Q: The target is the DRBM domain of rice endoribonuclease Dicer homolog 3b: GPRSALFKLCKILQWPMPEFEFVEQRFRTPIVMDGATTTNFNSFVSTITLHIPDATTITFQGERRTDKKSAQDSASLMMLHKLQE

The starting binder is this nanobody, with both chains numbered sequentially: EVQLQASGGGLVQAGGSLRLSCAASGSSFSIYAMAWYRQSPGKERELVAKSLSGKPKYADSVKGRFTISNDAAKNTVDLQMNSLKPEDTAVYYCNALPSTVRDGNWDFGNVWGQGTQVTVSS

A model of the two together, with the target as the first chain:
């Protein structure tokens, strides 16, 4: 997935590994996601930070997901696109 | 399947110049990043220059002397090496990260060319 791809890229380029932060939000009813009701009452948004040596630090917030792994993947995907700009 | 072909190495006197070239070939692919590395005997392979997001980055030991350039239309990356020093003597390897994106999922290859010897004499 995108998280694994980004970690592979950082290892190849000898960059520090990306750092992730999470915001959890708990709801009283099951979360609706992609137009469908889930069985989850918690959601996660991950913010990824990448420290590029001799350059800037890049930070992106990913999309809301029902687990930390998919939240990390969303944020990592956005970082991969940003690095192509 | 992506393959890299490096060329342009050779013997040169200190103060001279060389231009290395690396061409990528194969089936349909996009190149996410390209780079040059070098390895001297008894030492680990080290990054010399990389091209990512159209912005070059260089090892401190080569800044101001080496220039990386890439041509996305030709899938090539070149390394212009000026003011060469004996300590630049090494085998130079070109490296590429070809990418595929399918249904929003990224994947990367990590492809290396065969080395090309650069020897800088005093």
């Amino acid at each position: 997935g995108p998280r694994s791809a980004l970690f592979k890229l950082c290892k190849i380029l000898q960059w520090p590994m990306p750092e992730f932060e999470f915001v959890e939000q708990r709801f009283r009813t099951p979360i609706v996601m992609d137009g469908a009701t889930t069985t989850n009452f918690n959601s996660f948004v991950s913010t990824i930070t990448l420290h590029i040596p001799d350059a800037t630090t890049i930070t992106f917030q990913g999309e809301r997901r029902t687990d930390k792994k998919s939240a990390q993947d969303s944020a990592s995907l956005m970082m991969l696109h940003k690095l192509q700009e | 399947e992506v393959q890299l072909q490096a060329s342009g190495g050779g013997l040169v006197q200190a103060g001279g110049s060389l231009r290395l070239s690396c061409a990528a070939s194969g089936s349909s692919f996009s190149i996410y990043a390209m780079a040059w590395y070098r390895q001297s005997p008894g030492k680990e392979r080290e990054l010399v220059a990389k091209s990512l997001s159209g912005k070059p980055k260089y090892a401190d030991s080569v800044k101001g002397r080496f220039t990386i350039s890439n041509d996305a239309a030709k899938n090539t990356v070149d390394l212009q090496m000026n003011s060469l020093k004996p300590e630049d003597t090494a085998v130079y390897y070109c490296n590429a990260l070809p990418s595929t994106v399918r249904d929003g999922n990224w994947d990367f290859g990590n492809v290396w060319g065969q080395g090309t010897q650069v020897t800088v004499s005093s």

A: Every structure and binding effect here is computed, not measured.

Q: The first step swaps binder tryptophan 106 to threonine and phenylalanine 108 to isoleucine. The starting design has no reliable pose, so their contacts are unknown. Verdict?

A: Neutral, by prediction. The pose stays too uncertain to explain why, and the starting design remains the parent sequence, the one we build on.

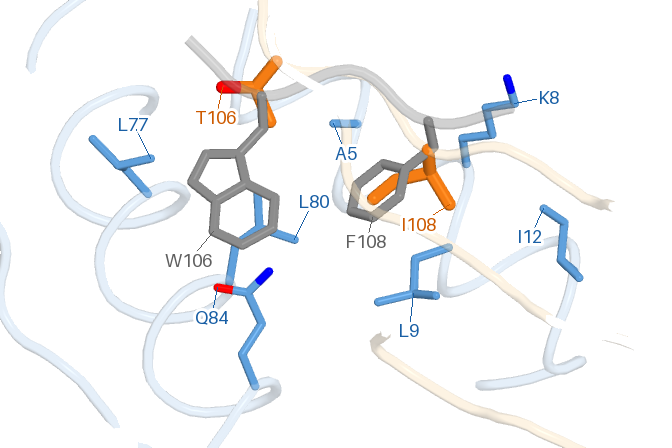
Tryptophan 106 to threonine and phenylalanine 108 to isoleucine (old gray, new orange), with target residues including Leu9 and Leu80 in blue. The close-ups each come from a single predicted structure, whose polar contacts are dashed; the text counts only contacts that most of the models share.

Q: Would binder tyrosine 32 to glutamine, also without known contacts, be a gain or a loss?

A: A predicted loss. No dependable pose emerges to suggest a cause.

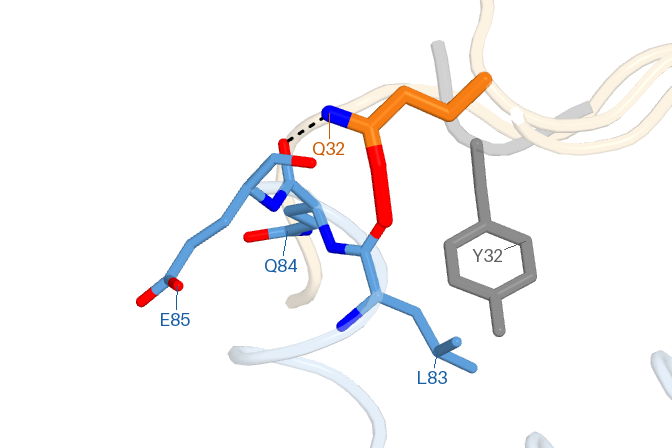
Tyrosine 32 to glutamine near target Leu83, Gln84 and Glu85, the old binder overlaid on the new pose.

Q: Evaluate binder alanine 33 to glutamate with serine 53 to alanine, neither having established partners: better, worse or equivalent?

A: A better binder, as modelled, and the new parent sequence. A pose appears, with the Ala53 backbone hydrogen-bonding to target Glu85 and Glu33 grazing target Leu13 and Glu85. Either swap could be responsible.

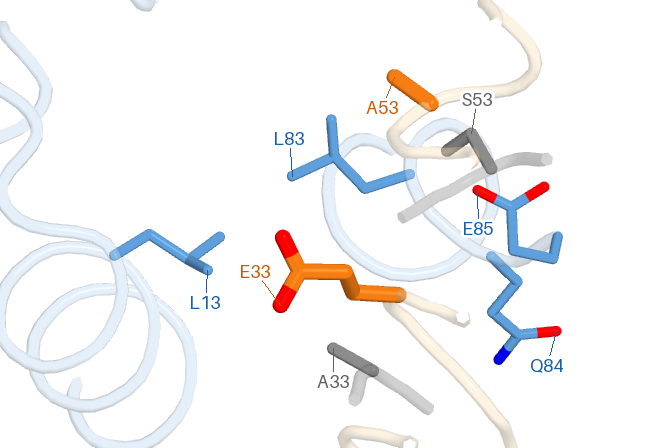
Alanine 33 to glutamate and serine 53 to alanine near target Leu13 and Glu85.

Q: Binder Tyr32 now rests against target Leu9, Leu80, Leu83 and Gln84, while Ser51 brushes target Glu85. Would tyrosine 32 to leucine with serine 51 to asparagine hurt the grip?

A: Yes, predicted binding weakens greatly, and the pose becomes uncertain. Leucine may fit that patch less well than a ring, though asparagine could share the blame.

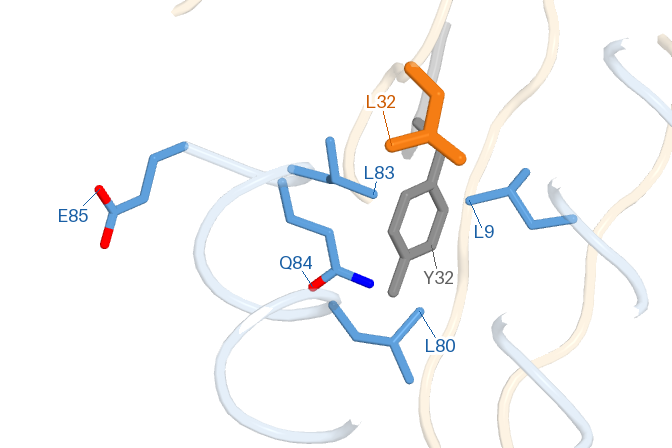
Tyrosine 32 to leucine near target Leu9, Leu80 and Leu83.

Q: In the binder's CDR3, Asn105 just reaches target Gly1. Does asparagine 105 to glutamate damage binding?

A: It doesn't; predicted binding improves greatly, and this becomes the parent sequence. Glu105 hydrogen-bonds to the backbone of target Gly1, and binder Leu97 gains contact with target Leu9. An acid plausibly suits the target's positively charged amino terminus.

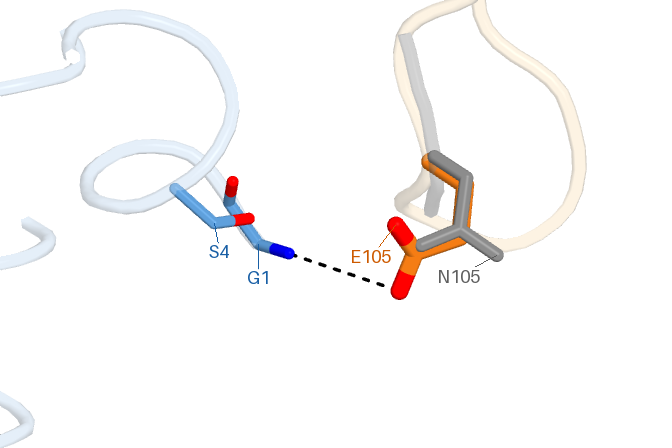
Asparagine 105 to glutamate near target Gly1 and Ser4.

Q: Besides its packing, binder Tyr32 now hydrogen-bonds to the backbone of target Leu80, and Ser51 to target Glu85. Verdict on tyrosine 32 to phenylalanine with serine 51 to histidine?

A: Strongly detrimental, in the prediction. Phe32 keeps the packing but has no hydroxyl for the bond, and His51 finds no lasting partner. Binder Ile31 and Asn70 lose their bonds to target Glu85, and Leu52 leaves target Leu13. The missing hydroxyl may matter, but this pair cannot isolate it.

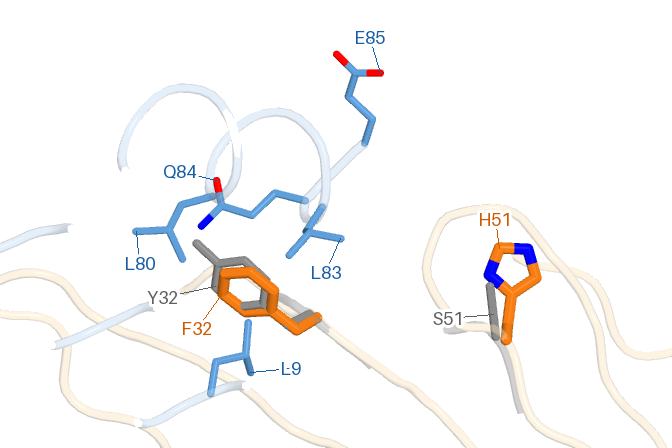
Tyrosine 32 to phenylalanine and serine 51 to histidine near target Leu80 and Glu85.

Q: Binder Ile31, in CDR1, bonds backbone to backbone with target Glu85. Is isoleucine 31 to valine a gain or a loss?

A: A large computed loss, leaving no trustworthy pose. Valine has the same backbone, so the contact doesn't explain it; perhaps isoleucine's extra bulk supports the loop.

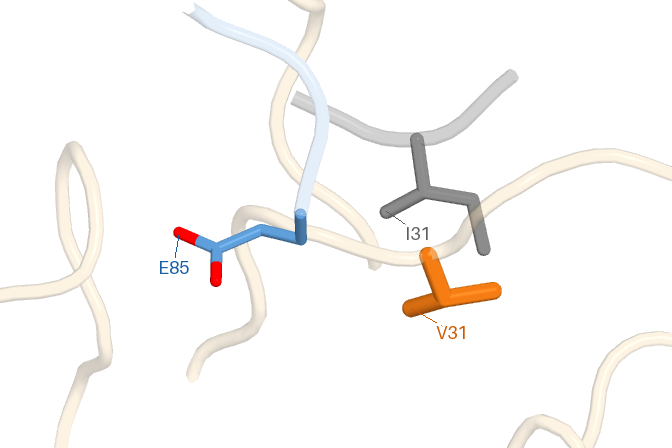
Isoleucine 31 to valine near target Glu85, overlaid on the earlier pose.

Q: Binder Lys55, in CDR2, skims target Asp54 and Ala55, while Ser99, in CDR3, has no regular partner. How do you rate lysine 55 to valine with serine 99 to alanine?

A: A better binder, by prediction, so both join the parent sequence. Neither new residue holds a target contact, but binder Lys57 gains a salt bridge to target Asp54, while Ser30 loses its hydrogen bond to target Gln84. The benefit seems indirect and can't be assigned to either swap.

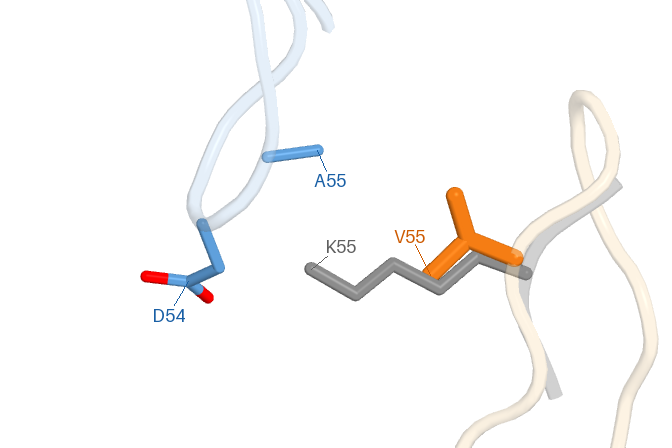
Lysine 55 to valine near target Asp54 and Ala55.

Q: Binder Tyr32, still on the leucine patch, now hydrogen-bonds to target Gln84 as well as Leu80. Would tyrosine 32 to histidine hurt the grip?

A: Yes, binding is expected to weaken sharply, with no settled pose. A smaller, more polar ring probably covers the leucines poorly and cannot reach the same partners.

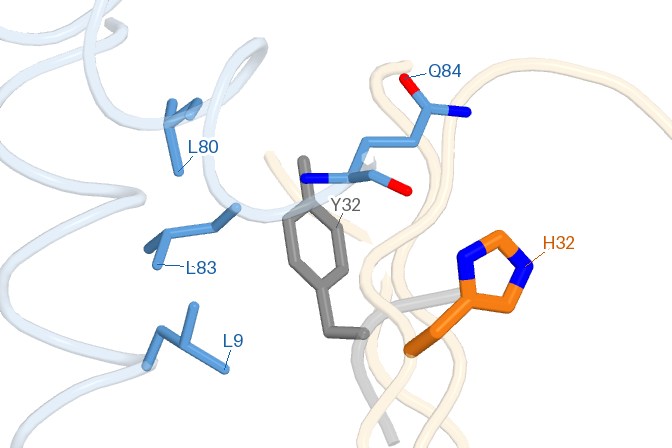
Tyrosine 32 to histidine near target Leu9, Leu80, Leu83 and Gln84.

Q: Binder Trp106 lies against target Gly1, Pro2, Ala5, Leu77 and Leu80, and Ile31 bonds to target Glu85. Assess whether isoleucine 31 to leucine with tryptophan 106 to arginine damages binding.

A: It does; modelled binding suffers badly and the pose is unresolved. Arginine likely suits that largely nonpolar surface poorly, but position 31 is also sensitive.

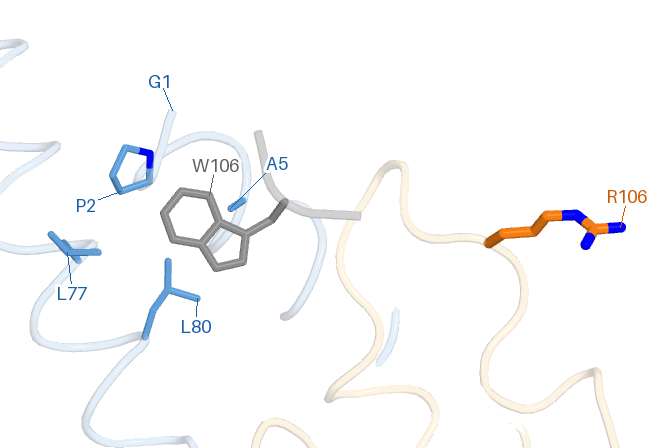
Tryptophan 106 to arginine near target Pro2, Ala5 and Leu77, overlaid on the earlier pose.

Q: Binder Gly104 shares a backbone hydrogen bond with target Gly1, and Tyr32 covers the leucine patch. Verdict on tyrosine 32 to tryptophan with glycine 104 to lysine?

A: Predicted to be highly detrimental, with no clear placement. Tryptophan may be too bulky, or the loop may need glycine's flexibility.

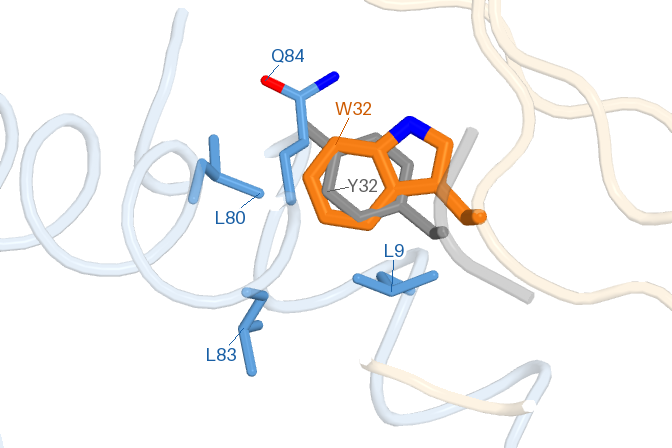
Tyrosine 32 to tryptophan near target Leu9, Leu80, Leu83 and Gln84.

Q: With binder Tyr32 on that patch and Ser51 bonded to target Glu85, would tyrosine 32 to histidine plus serine 51 to glutamate be a gain or a loss?

A: A large predicted loss, without a reliable pose. The histidine swap does that alone, so any repulsion between the two glutamates remains a guess.

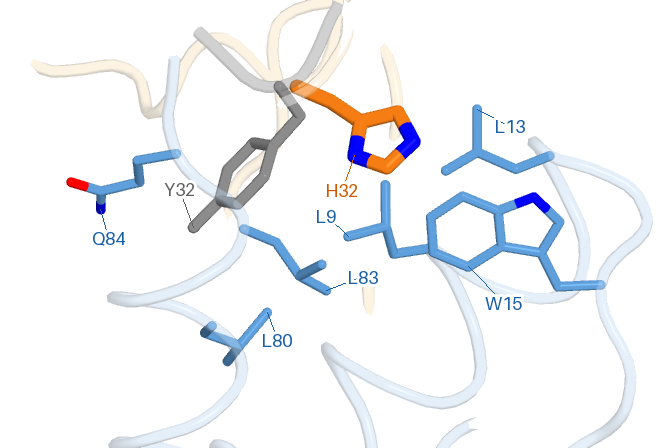
Tyrosine 32 to histidine near target Leu9, Trp15 and Leu83, overlaid on the earlier pose.

Q: Binder Leu52, in CDR2, nestles against target Leu13 and Trp15, its backbone bonding to target Glu85. Evaluate leucine 52 to proline.

A: A worse binder, as computed. Proline keeps the packing but loses the bond, probably because it lacks a backbone amide hydrogen. Binder Ser51 and Gly104 also lose their hydrogen bonds, and Leu97 slips off target Leu9. New contacts from binder Ser30, Glu33 and Val55 apparently don't compensate.

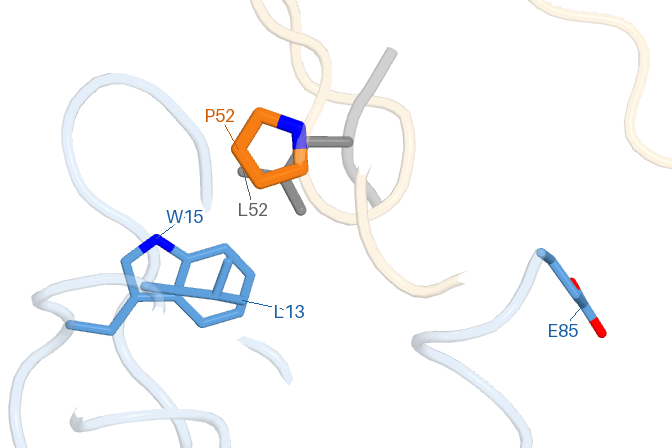
Leucine 52 to proline near target Leu13, Trp15 and Glu85.

Q: Binder Phe108, in CDR3, presses on target helix residues Ala5, Lys8, Leu9 and Ile12. Would phenylalanine 108 to tyrosine hurt the grip?

A: Yes, predicted binding weakens. Tyr108 keeps the packing and bonds to the backbone of target Ala5, and binder Ser30 regains its bond to target Gln84. However, binder Tyr32 and Gly104 lose their bonds to target Leu80 and Gly1, and Leu97 leaves target Leu9. Accommodating the hydroxyl may shift the binder.

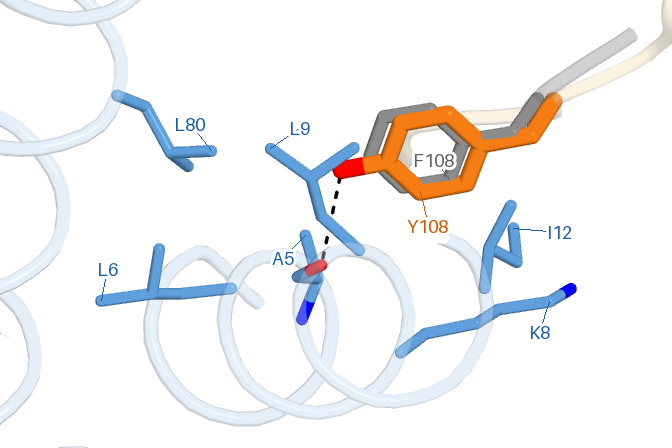
Phenylalanine 108 to tyrosine near target Ala5, Lys8, Leu9 and Ile12.

Q: Binder Lys57 pairs with target Asp54, and Tyr32 sits on the leucines. Does tyrosine 32 to lysine with lysine 57 to asparagine damage binding?

A: It does; computed binding suffers severely, and no pose is convincing. Placing a charge among leucines and giving up a salt bridge could both contribute.

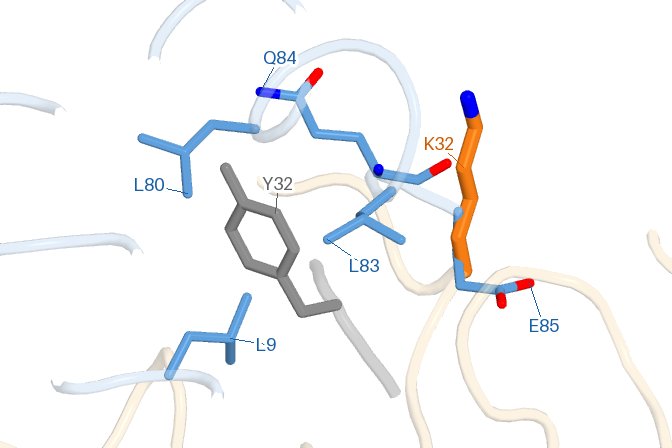
Tyrosine 32 to lysine near target Leu9, Leu80 and Leu83, overlaid on the earlier pose.

Q: The backbones of binder Ile31 and Ala53 both bond to target Glu85. Verdict on isoleucine 31 to phenylalanine with alanine 53 to serine?

A: Very detrimental, as modelled, with the pose in doubt. The ring may distort CDR1, while serine undoes half of an earlier favorable pair; their effects can't be separated.

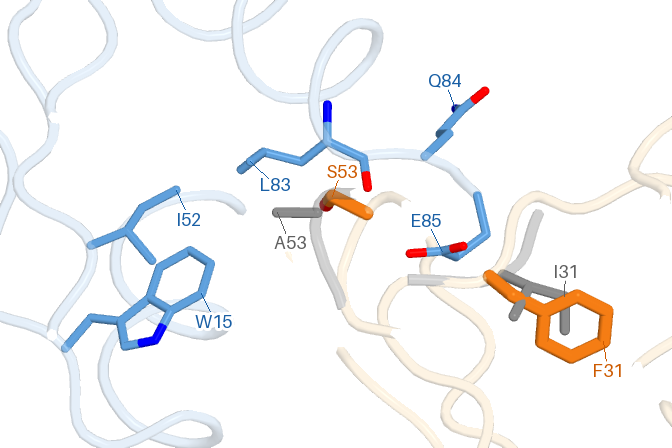
Isoleucine 31 to phenylalanine and alanine 53 to serine near target Trp15 and Glu85, overlaid on the earlier pose.

Q: Binder Ile31 and Tyr32 hold target Glu85 and the leucine patch, respectively. Is isoleucine 31 to histidine with tyrosine 32 to phenylalanine a gain or a loss?

A: A large loss is predicted, and contacts can't be assigned. Altered loop support, the absent hydroxyl or both may be responsible.

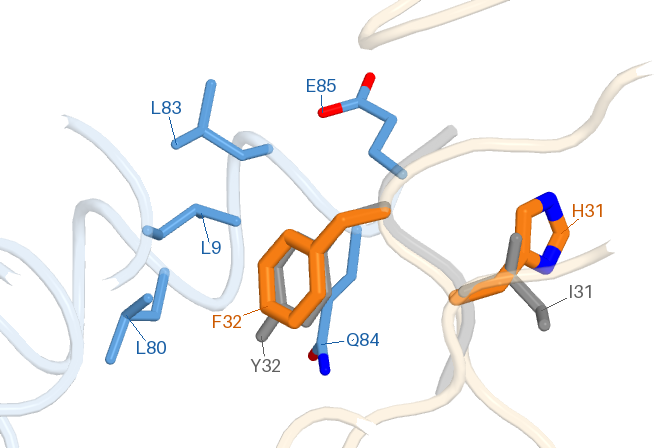
Isoleucine 31 to histidine and tyrosine 32 to phenylalanine near target Leu80, Gln84 and Glu85.

Q: Binder Ser51, in CDR2, hydrogen-bonds to target Glu85. Is serine 51 to histidine alone better, worse or equivalent?

A: Equivalent, by prediction, so the parent sequence stays. His51 both bonds to and lies against target Glu85. This points to Phe32 as the trouble in their earlier pairing, although the parent sequence has changed since.

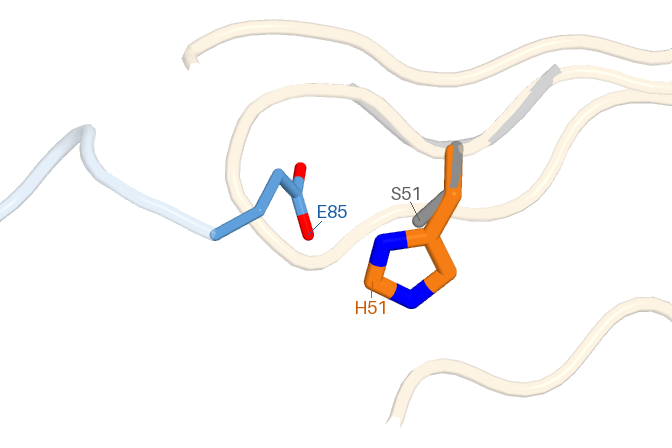
Serine 51 to histidine near target Glu85.

Q: Binder Glu33, in CDR1, only grazes target Leu13 and Glu85. Would glutamate 33 to glutamine hurt the grip?

A: No, binding is expected to hold steady, and the parent sequence is unchanged. Gln33 makes the same light contacts, suggesting the charge matters little.

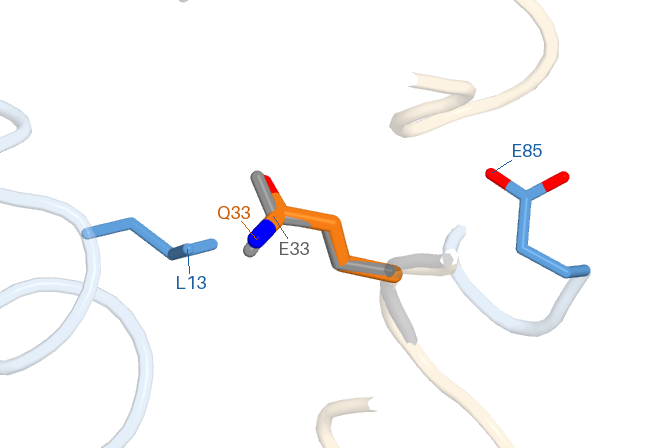
Glutamate 33 to glutamine near target Leu13 and Glu85.

Q: Which design comes out best overall?

A: The one carrying Glu33, Ala53, Val55, Ala99 and Glu105. It is predicted to bind far better than the start, with moderate confidence in its interface: EVQLQASGGGLVQAGGSLRLSCAASGSSFSIYEMAWYRQSPGKERELVAKSLAGVPKYADSVKGRFTISNDAAKNTVDLQMNSLKPEDTAVYYCNALPATVRDGEWDFGNVWGQGTQVTVSS

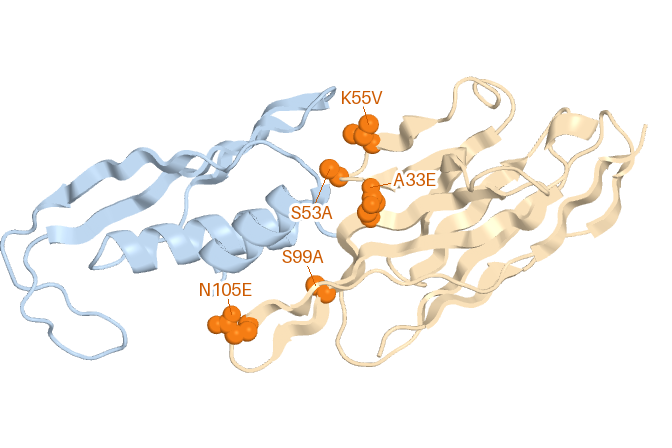
The final complex, target pale blue and binder pale orange, with side chains that differ from the start as orange spheres.

Q: What does this target want from a binder?

A: The predictions favor nonpolar cover for its helices. Binder Tyr32 supplies a ring for target Leu9, Leu80 and Leu83, plus hydrogen bonds to Leu80 and Gln84. Aromatic Trp106 and Phe108 and aliphatic Leu52 and Leu97 extend the binder's cover.

Polar anchors surround it. Target Glu85 is held by the backbones of binder Ile31, Leu52, Ala53 and Gly54, along with Ser51 and framework Asn70. Binder Lys57 offers a positive charge to target Asp54, while Gly104 and acidic Glu105 engage target Gly1. Both Gly1 and Glu85 are chain ends here, so those contacts may differ in the full protein.

The predictions favor keeping binder Ile31 and Tyr32, since every variant replacing either fares worse, and avoiding proline at 52 or tyrosine at 108. They leave room for histidine at 51 and glutamine at 33.